# Designing a nanobody against an AMP-binding domain-containing protein

The target is an AMP-binding domain-containing protein from Hyphomicrobium.

Target sequence: MRKSIGTSAALDIIGDFQDVLRDRLYEFEKCKDASPAAQFKVLHDLSTTAETLGLLELALASERLVYQLRYDPDAPYDSDLSAAVVDAGGRAIHAIEDYLRHASH

Starting nanobody, numbered sequentially along the chain: QVQLQESGGGLVQPGGSLRLSCAASGDSFSLNVMGWYRQAPGHQRELVAVKSLTGSTEYTESVKGRFTISRDNARKMVYLQMNSLKPEDTAVYYCNAKLLGYVGGRYRLVDYWGQGTQVTVSS

Structure prediction before any mutation:
């Protein structure tokens, strides 16, 4: 699919993934008081989105928290890892938005 | 910085309809989630409806089937169609937008609020 798409269509696809990433970061912040299962789903979706976009820092931060929730459900929610996920996501979104702005001009 | 401006409030009889509008303006940073909250006298502000960038919606139970949130991302608008209005819907309705902001040396989700618009359901 991507191999047959021109530059304008590729920018649209990146824009669509940016919107998905923004929504997943919102769901991540909302789920901090939710069940571990709900948190796992949101983090897994976020990690998958980050990997698709090549956003290594966000993917690694998300995976570290996924690992904690999956294999240590009694441990306290790690607020430093959570803040790192949002911060990495914000940097990624800002970079993507700058790229899209310059590419469209 | 983002500014939000509501319109469309007013006085309506029970069973009536109103459509609220909210326009977002300011920096070009895309809005993540837009929605509507309401606050009646003596009560805390409560969620009414939210709509994400990709189209997911959430409604408080008391308005399901009666209220519809819609959104125009290109124009940075969000709307709330309110049908079958009841006296308990009387409140100040606030537009809300959630964006990533750079605060205290890191990105965080930040809420922006409009000034509010009064909706009064009374005979």
């Amino acid at each position: 699919m991507r191999k047959s798409i021109g530059t304008s269509a590729a920018l649209d696809i990146i824009g669509d993934f940016q919107d998905v990433l923004r929504d997943r970061l919102y769901e991540f912040e909302k789920c901090k008081d939710a069940s571990p299962a709900a948190q796992f789903k949101v983090l897994h979706d976020l990690s998958t989105t980050a990997e698709t976009l090549g956003l290594l820092e966000l993917a690694l931060a998300s995976e570290r928290l996924v690992y904690q929730l999956r294999y240590d459900p009694d441990a306290p929610y790690d607020s430093d890892l959570s803040a790192a996920v949002v911060d990495a996501g914000g940097r990624a979104i800002h970079a993507i938005e700058d790229y899209l702005r310059h590419a469209s001009h | 910085q983002v500014q939000l401006q509501e319109s469309g409030g007013g006085l309506v009889q029970p069973g009536g309809s109103l459509r609220l509008s909210c326009a977002a303006s300011g920096d070009s940073f895309s809005l993540n989630v837009m929605g509507w909250y309401r606050q009646a006298p003596g009560h805390q502000r409560e969620l009414v409806a939210v709509k994400s960038l990709t189209g997911s919606t959430e409604y408080t139970e008391s308005v399901k089937g009666r209220f519809t949130i819609s959104r125009d991302n290109a124009r940075k608008m969000v709307y709330l169609q309110m049908n079958s209005l009841k006296p308990e819907d009387t409140a100040v309705y606030y537009c809300n937008a959630k964006l990533l902001g750079y605060v205290g040396g890191r990105y965080r989700l930040v809420d922006y609020w409009g000034q509010g618009t009064q909706v009064t359901v009374s005979s």

All structures and outcomes here are computed predictions, and none has been tested by experiment.

## The CDR3 loop and its neighbours

Were the binder to carry Y107F, how would it fare relative to the starting design? Likely far worse. In CDR3, Tyr107 rests against the target's Gly90, Arg91 and His94, and its backbone hydrogen-bonds to target Asp87. Phenylalanine lacks only the hydroxyl, yet the mutant has no reliable binding position. The hydroxyl seems to matter, though these contacts do not show why. The starting sequence remains the working design.

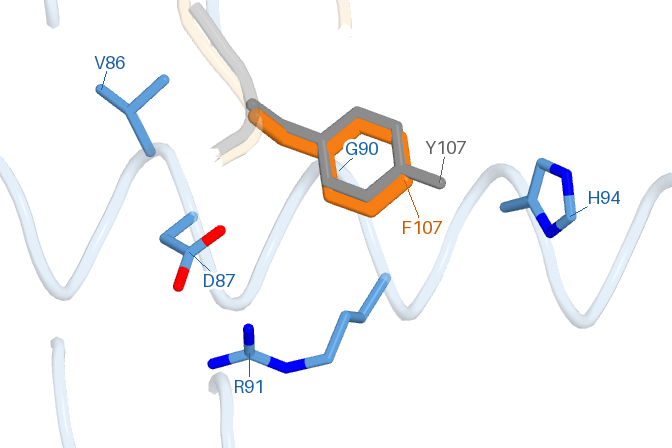
Y107F is shown with the old side chain in gray, the new one in orange, and target Asp87, Gly90, Arg91 and His94 in blue. Only one of the repeated predictions is pictured each time, with dashes for its possible hydrogen bonds; the discussion ignores those that don't recur across predictions.

What consequence do F29N and T54S have for binding? It is predicted to become much weaker, with no convincing complex. Phe29 in CDR1 lies against target Ile93 and Glu97, while Thr54 in CDR2 touches target Asp19 and Val20 and hydrogen-bonds to Asp23. Both swaps remove nonpolar surface, and either could be responsible.

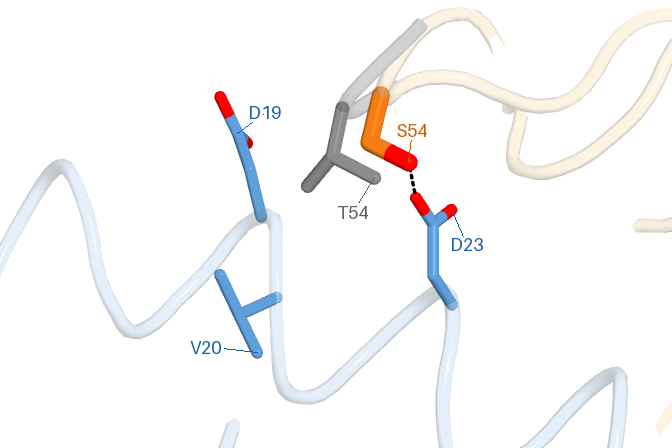
T54S is shown beside target Asp19, Val20 and Asp23.

Does the mutant with E58D and L109G lose affinity? Yes, a large loss is predicted, and its placement becomes uncertain. Glu58 in CDR2 forms a salt bridge with target Lys30, and Leu109 in CDR3 sits against target Tyr26 and Glu29. Aspartate shortens the reach of the charge and glycine removes a whole side chain, so both contacts may suffer.

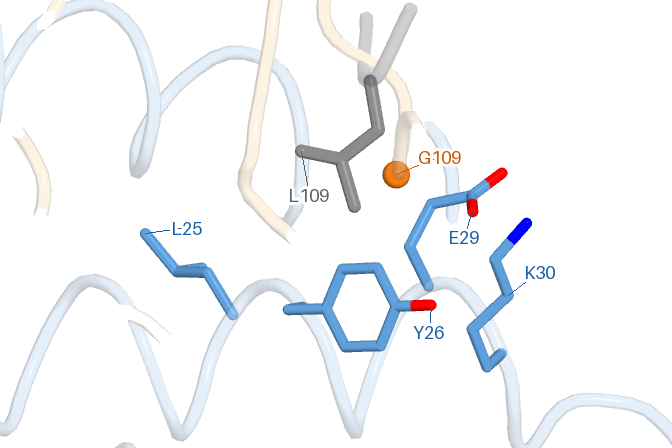
L109G is shown with target Leu25, Tyr26, Glu29 and Lys30.

Can S30Q with R106N be regarded as beneficial? No, the pair is predicted to be detrimental. In CDR1, Ser30 makes a backbone hydrogen bond to target Arg22, whereas Gln30 only grazes Gln18, Asp19 and Arg22. Binder Phe29 also comes away from target Ile93 and Glu97. In CDR3, Asn106 meets target Asp87 as arginine does, which suggests that the cost lies in CDR1.

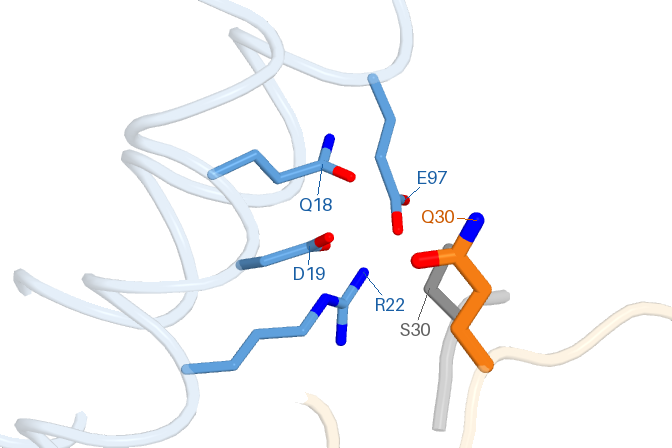
S30Q is shown near target Gln18, Asp19, Arg22 and Glu97.

Does the mutant with R106Y and L109I gain or lose affinity compared with the working design? It is predicted to lose a great deal. A ring replaces the binder's positive charge beside target Asp87, and a side chain that branches nearer the backbone replaces the leucine on target Tyr26 and Glu29. Either might spoil the fit, but there is no dependable complex to inspect.

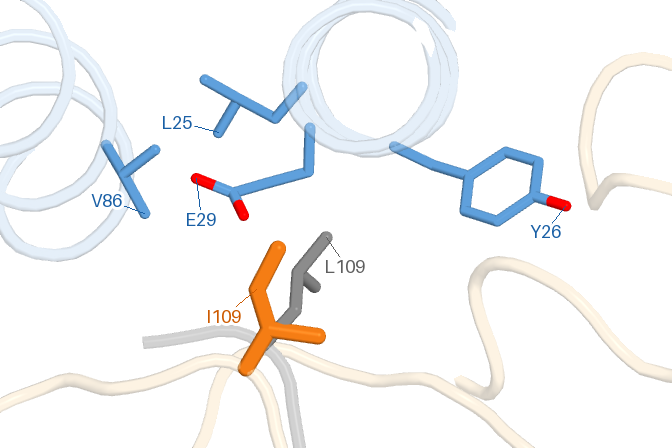
L109I is overlaid on the earlier design's pose, beside target Leu25, Tyr26, Glu29 and Val86.

Were the binder to carry R106F and R108Y, how would it fare? Likely far worse than the working design, with no settled position on the target. Binder Arg106 leans on target Asp87, while Arg108 just brushes target Val86. Removing two positive charges may make CDR3 less suited to a site rich in acidic residues.

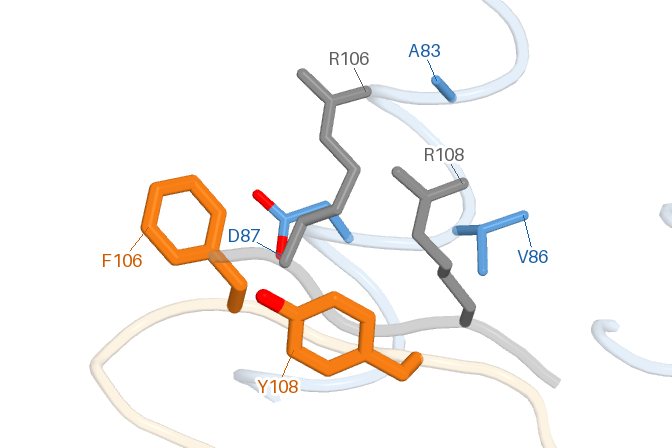
R106F and R108Y are overlaid on the earlier design's pose, with target Ala83, Val86 and Asp87.

What does R108W alone do to binding? Predicted binding becomes much weaker, and the mutant cannot be placed with confidence. The faint contact between binder Arg108 and target Val86 does not explain so large an effect. Arginine may contribute through its charge or the loop's shape, or tryptophan may be too bulky.

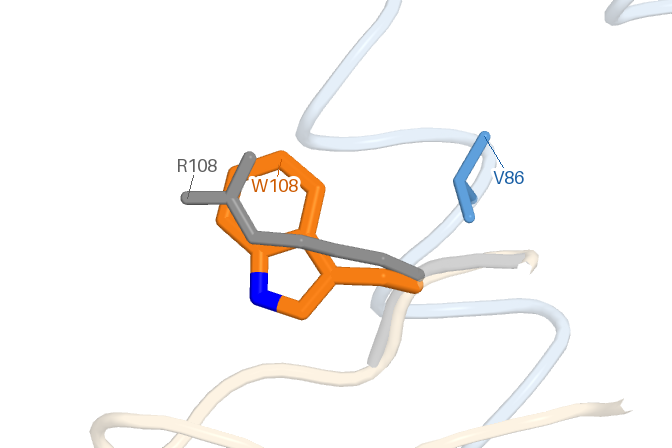
R108W is shown next to target Val86.

## Around the target's Arg22 and Asp23

Does the L31T mutant lose affinity? No, it is predicted to gain affinity. Leu31 in CDR1 has no lasting contact with the target, whereas Thr31 settles against target Arg22 and makes a backbone hydrogen bond to Tyr26. The smaller, more polar residue plausibly lets the loop sit better on this helix. The gain comes even though binder Phe29 leaves target Ile93 and Glu97, and binder Thr54 keeps only its hydrogen bonds at target Asp23. L31T joins the working design.

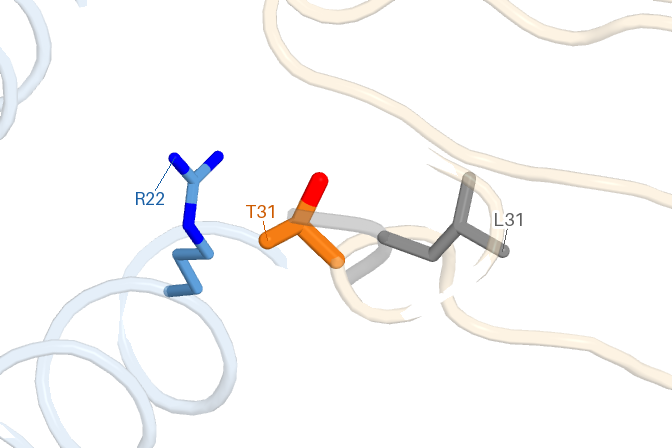
L31T is shown beside target Arg22.

Can S52I with T54S be considered helpful for engaging the target? No, the predicted effect is harmful. In CDR2, Ser52 hydrogen-bonds to target Asp23, and isoleucine trades that bond for packing against Asp23 and Tyr26. Binder Ser54 keeps threonine's hydrogen bonds but loses its contact with target Asp19 and Val20, probably for want of the methyl group. Either loss could account for the result.

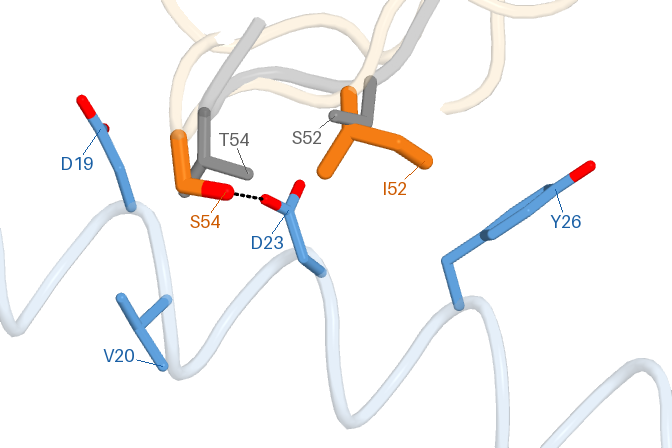
T54S and S52I are shown with target Asp19, Val20, Asp23 and Tyr26.

## CDR2 and CDR3 across the target's helices

Do E58S and L100Y together raise or lower affinity? They lower predicted affinity sharply. Leu100 in CDR3 touches target Leu25, Gly90 and Ile93. Tyrosine keeps these, adds Val86 and Gly89, and hydrogen-bonds to the backbone of Val86. Binder Ser58, however, gives up the salt bridge to target Lys30. That loss may dominate, or the larger ring may strain the fit despite its extra contacts.

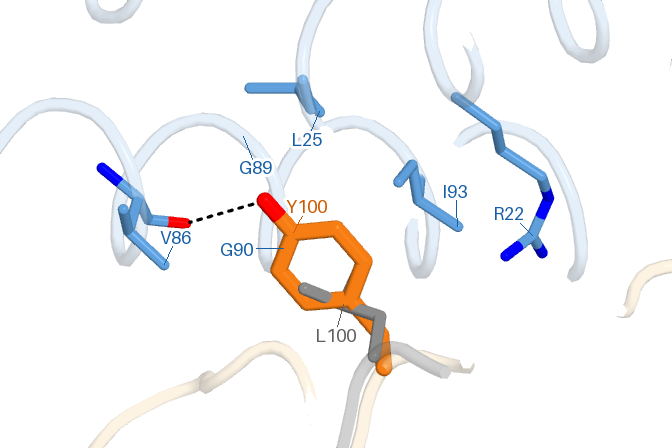
L100Y is shown among target Leu25, Val86, Gly89, Gly90 and Ile93.

How would a binder carrying S52G and Y107D compare with the working design? It would likely fare far worse, and no trustworthy complex emerges. Glycine removes the binder hydroxyl that bonds to target Asp23. Aspartate removes the ring lying on target Gly90 and Arg91 and brings a negative charge near Asp87, where repulsion is plausible.

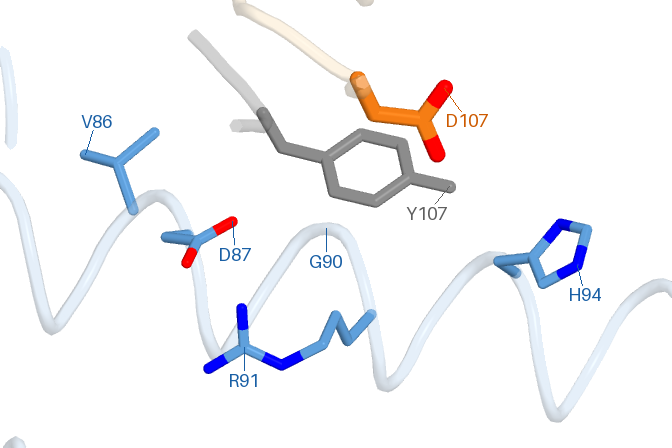
Y107D is overlaid on the earlier design's pose, near target Asp87, Gly90, Arg91 and His94.

What effect do E58K and Y107F have on binding? It is expected to become much weaker, with the binder's position unresolved. Lysine reverses the charge that pairs with target Lys30, and phenylalanine removes the hydroxyl from the ring on target Gly90 and Arg91. Since Y107F alone is damaging in the starting design, the charge reversal need not be the cause.

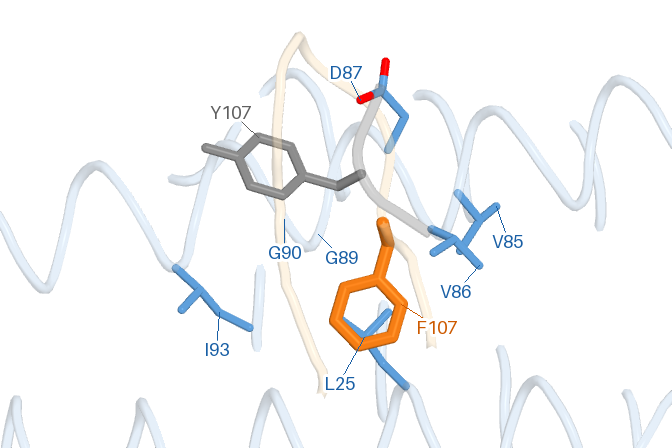
Y107F is overlaid on the earlier design's pose, with target residues including Val86, Asp87 and Gly90.

Does the mutant with L100I and L109F lose affinity? No, a gain is predicted. Binder Ile100 keeps target Leu25 but releases Gly90 and Ile93. Binder Phe109 retains leucine's contacts with target Tyr26, Glu29 and Val86 and also reaches Leu25, while binder Tyr107 now presses against target Asp87. The broader ring at 109 may cover this largely nonpolar patch better, although neither swap is tested alone. Both enter the working design.

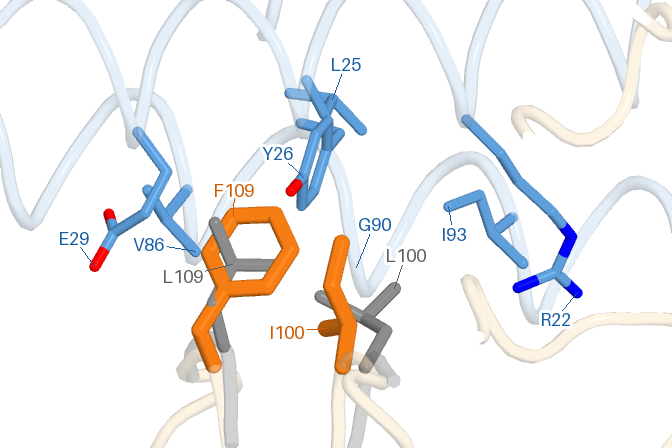
L109F and L100I are shown with target Leu25, Tyr26, Glu29, Val86, Gly90 and Ile93.

## The surface around the target's Tyr26

Can V33H with S52M be regarded as beneficial? Yes, the pair is predicted to improve binding. Val33 in CDR1 touches only target Tyr26, whereas histidine also reaches Arg22 and hydrogen-bonds to Asp23. Binder Met52 gives up serine's bond to target Asp23 but lies along Asp23, Tyr26 and Glu27, and binder Val50 now meets Tyr26 too. Histidine may take over the polar role, leaving position 52 free to pack. Both swaps are carried forward.

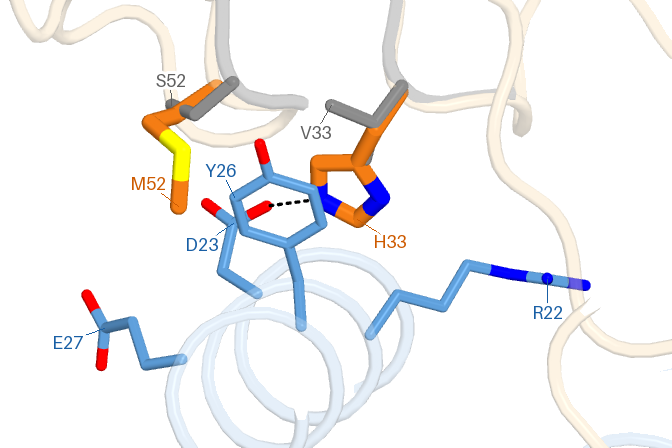
V33H and S52M are shown with target Arg22, Asp23, Tyr26 and Glu27.

Is affinity gained or lost with R108I and F109R? A large loss is predicted, with no reliable bound arrangement. Binder Phe109 covers target Leu25, Tyr26, Glu29 and Val86, a patch that probably suits a ring better than a flexible, charged chain. Binder Arg108 only skims target Val86, but R108W has shown that position to be sensitive, so both swaps are suspect.

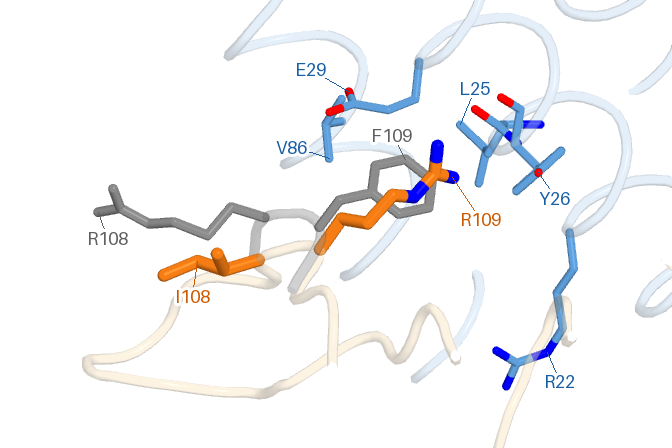
F109R and R108I are overlaid on the earlier design's pose, beside target Leu25, Tyr26, Glu29 and Val86.

Were the binder to carry T31Y and L53Y, how would it fare? Likely worse than the working design. Binder Tyr31 keeps threonine's contact with target Arg22 and adds packing and a hydrogen bond with Glu97. In CDR2, Tyr53 matches leucine, touching target Asp19 and Arg22 and bonding through its backbone to Asp23. These contacts do not explain the decline.

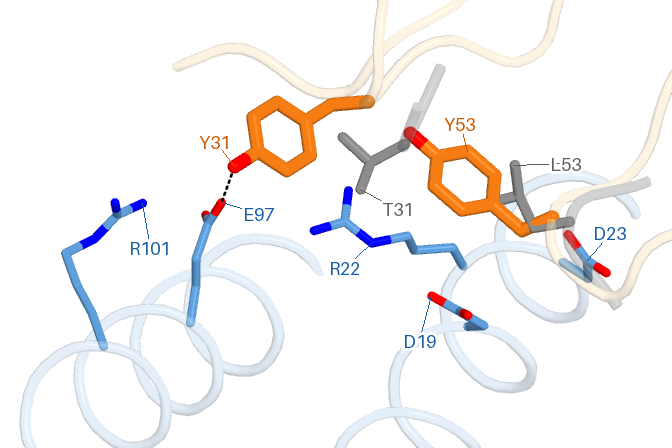
L53Y and T31Y are shown near target Asp19, Arg22, Asp23 and Glu97.

## The whole interface

The best design carries L31T, V33H, S52M, L100I and L109F. It is predicted to bind far better than the starting nanobody, and its interface is modelled with confidence.

Final sequence: QVQLQESGGGLVQPGGSLRLSCAASGDSFSTNHMGWYRQAPGHQRELVAVKMLTGSTEYTESVKGRFTISRDNARKMVYLQMNSLKPEDTAVYYCNAKLIGYVGGRYRFVDYWGQGTQVTVSS

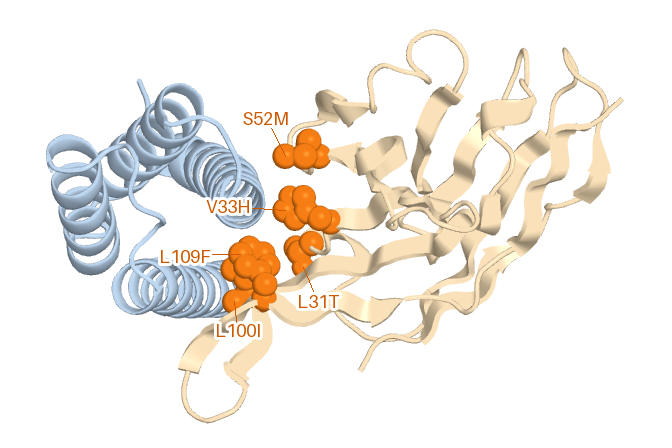
The final complex shows the target in pale blue and the binder in pale orange, with side chains that differ from the start as orange spheres.

Along the target helix from Asp19 to Glu29, the predictions favor a binder that hydrogen-bonds to Asp23 and packs around Arg22 and Tyr26. On the binder, His33, Thr54 and the backbone of Leu53 supply the bonds. A compact Thr31 meets target Arg22, while binder Val50, Met52 and Lys98 gather around target Tyr26. In CDR3, the favored pairing is aliphatic Ile100 with aromatic Phe109 over target Leu25. The binder's Tyr107, flanked by arginines, holds the other helix at target Asp87, Gly90 and Arg91.

The clearest swaps to avoid are Y107F and R108W, each predicted to be very costly alone. Paired swaps argue less directly against glycine, isoleucine or arginine at binder position 109, serine at 54, and tyrosine at 31, 53 or 100. Every mutant replacing binder Glu58 also fares poorly, although in the final design it sits near the like-charged target Glu27 and no longer bridges to Lys30. Overall, the predictions favor well-fitted packing around a few polar anchors, and added contacts alone do not ensure a better design.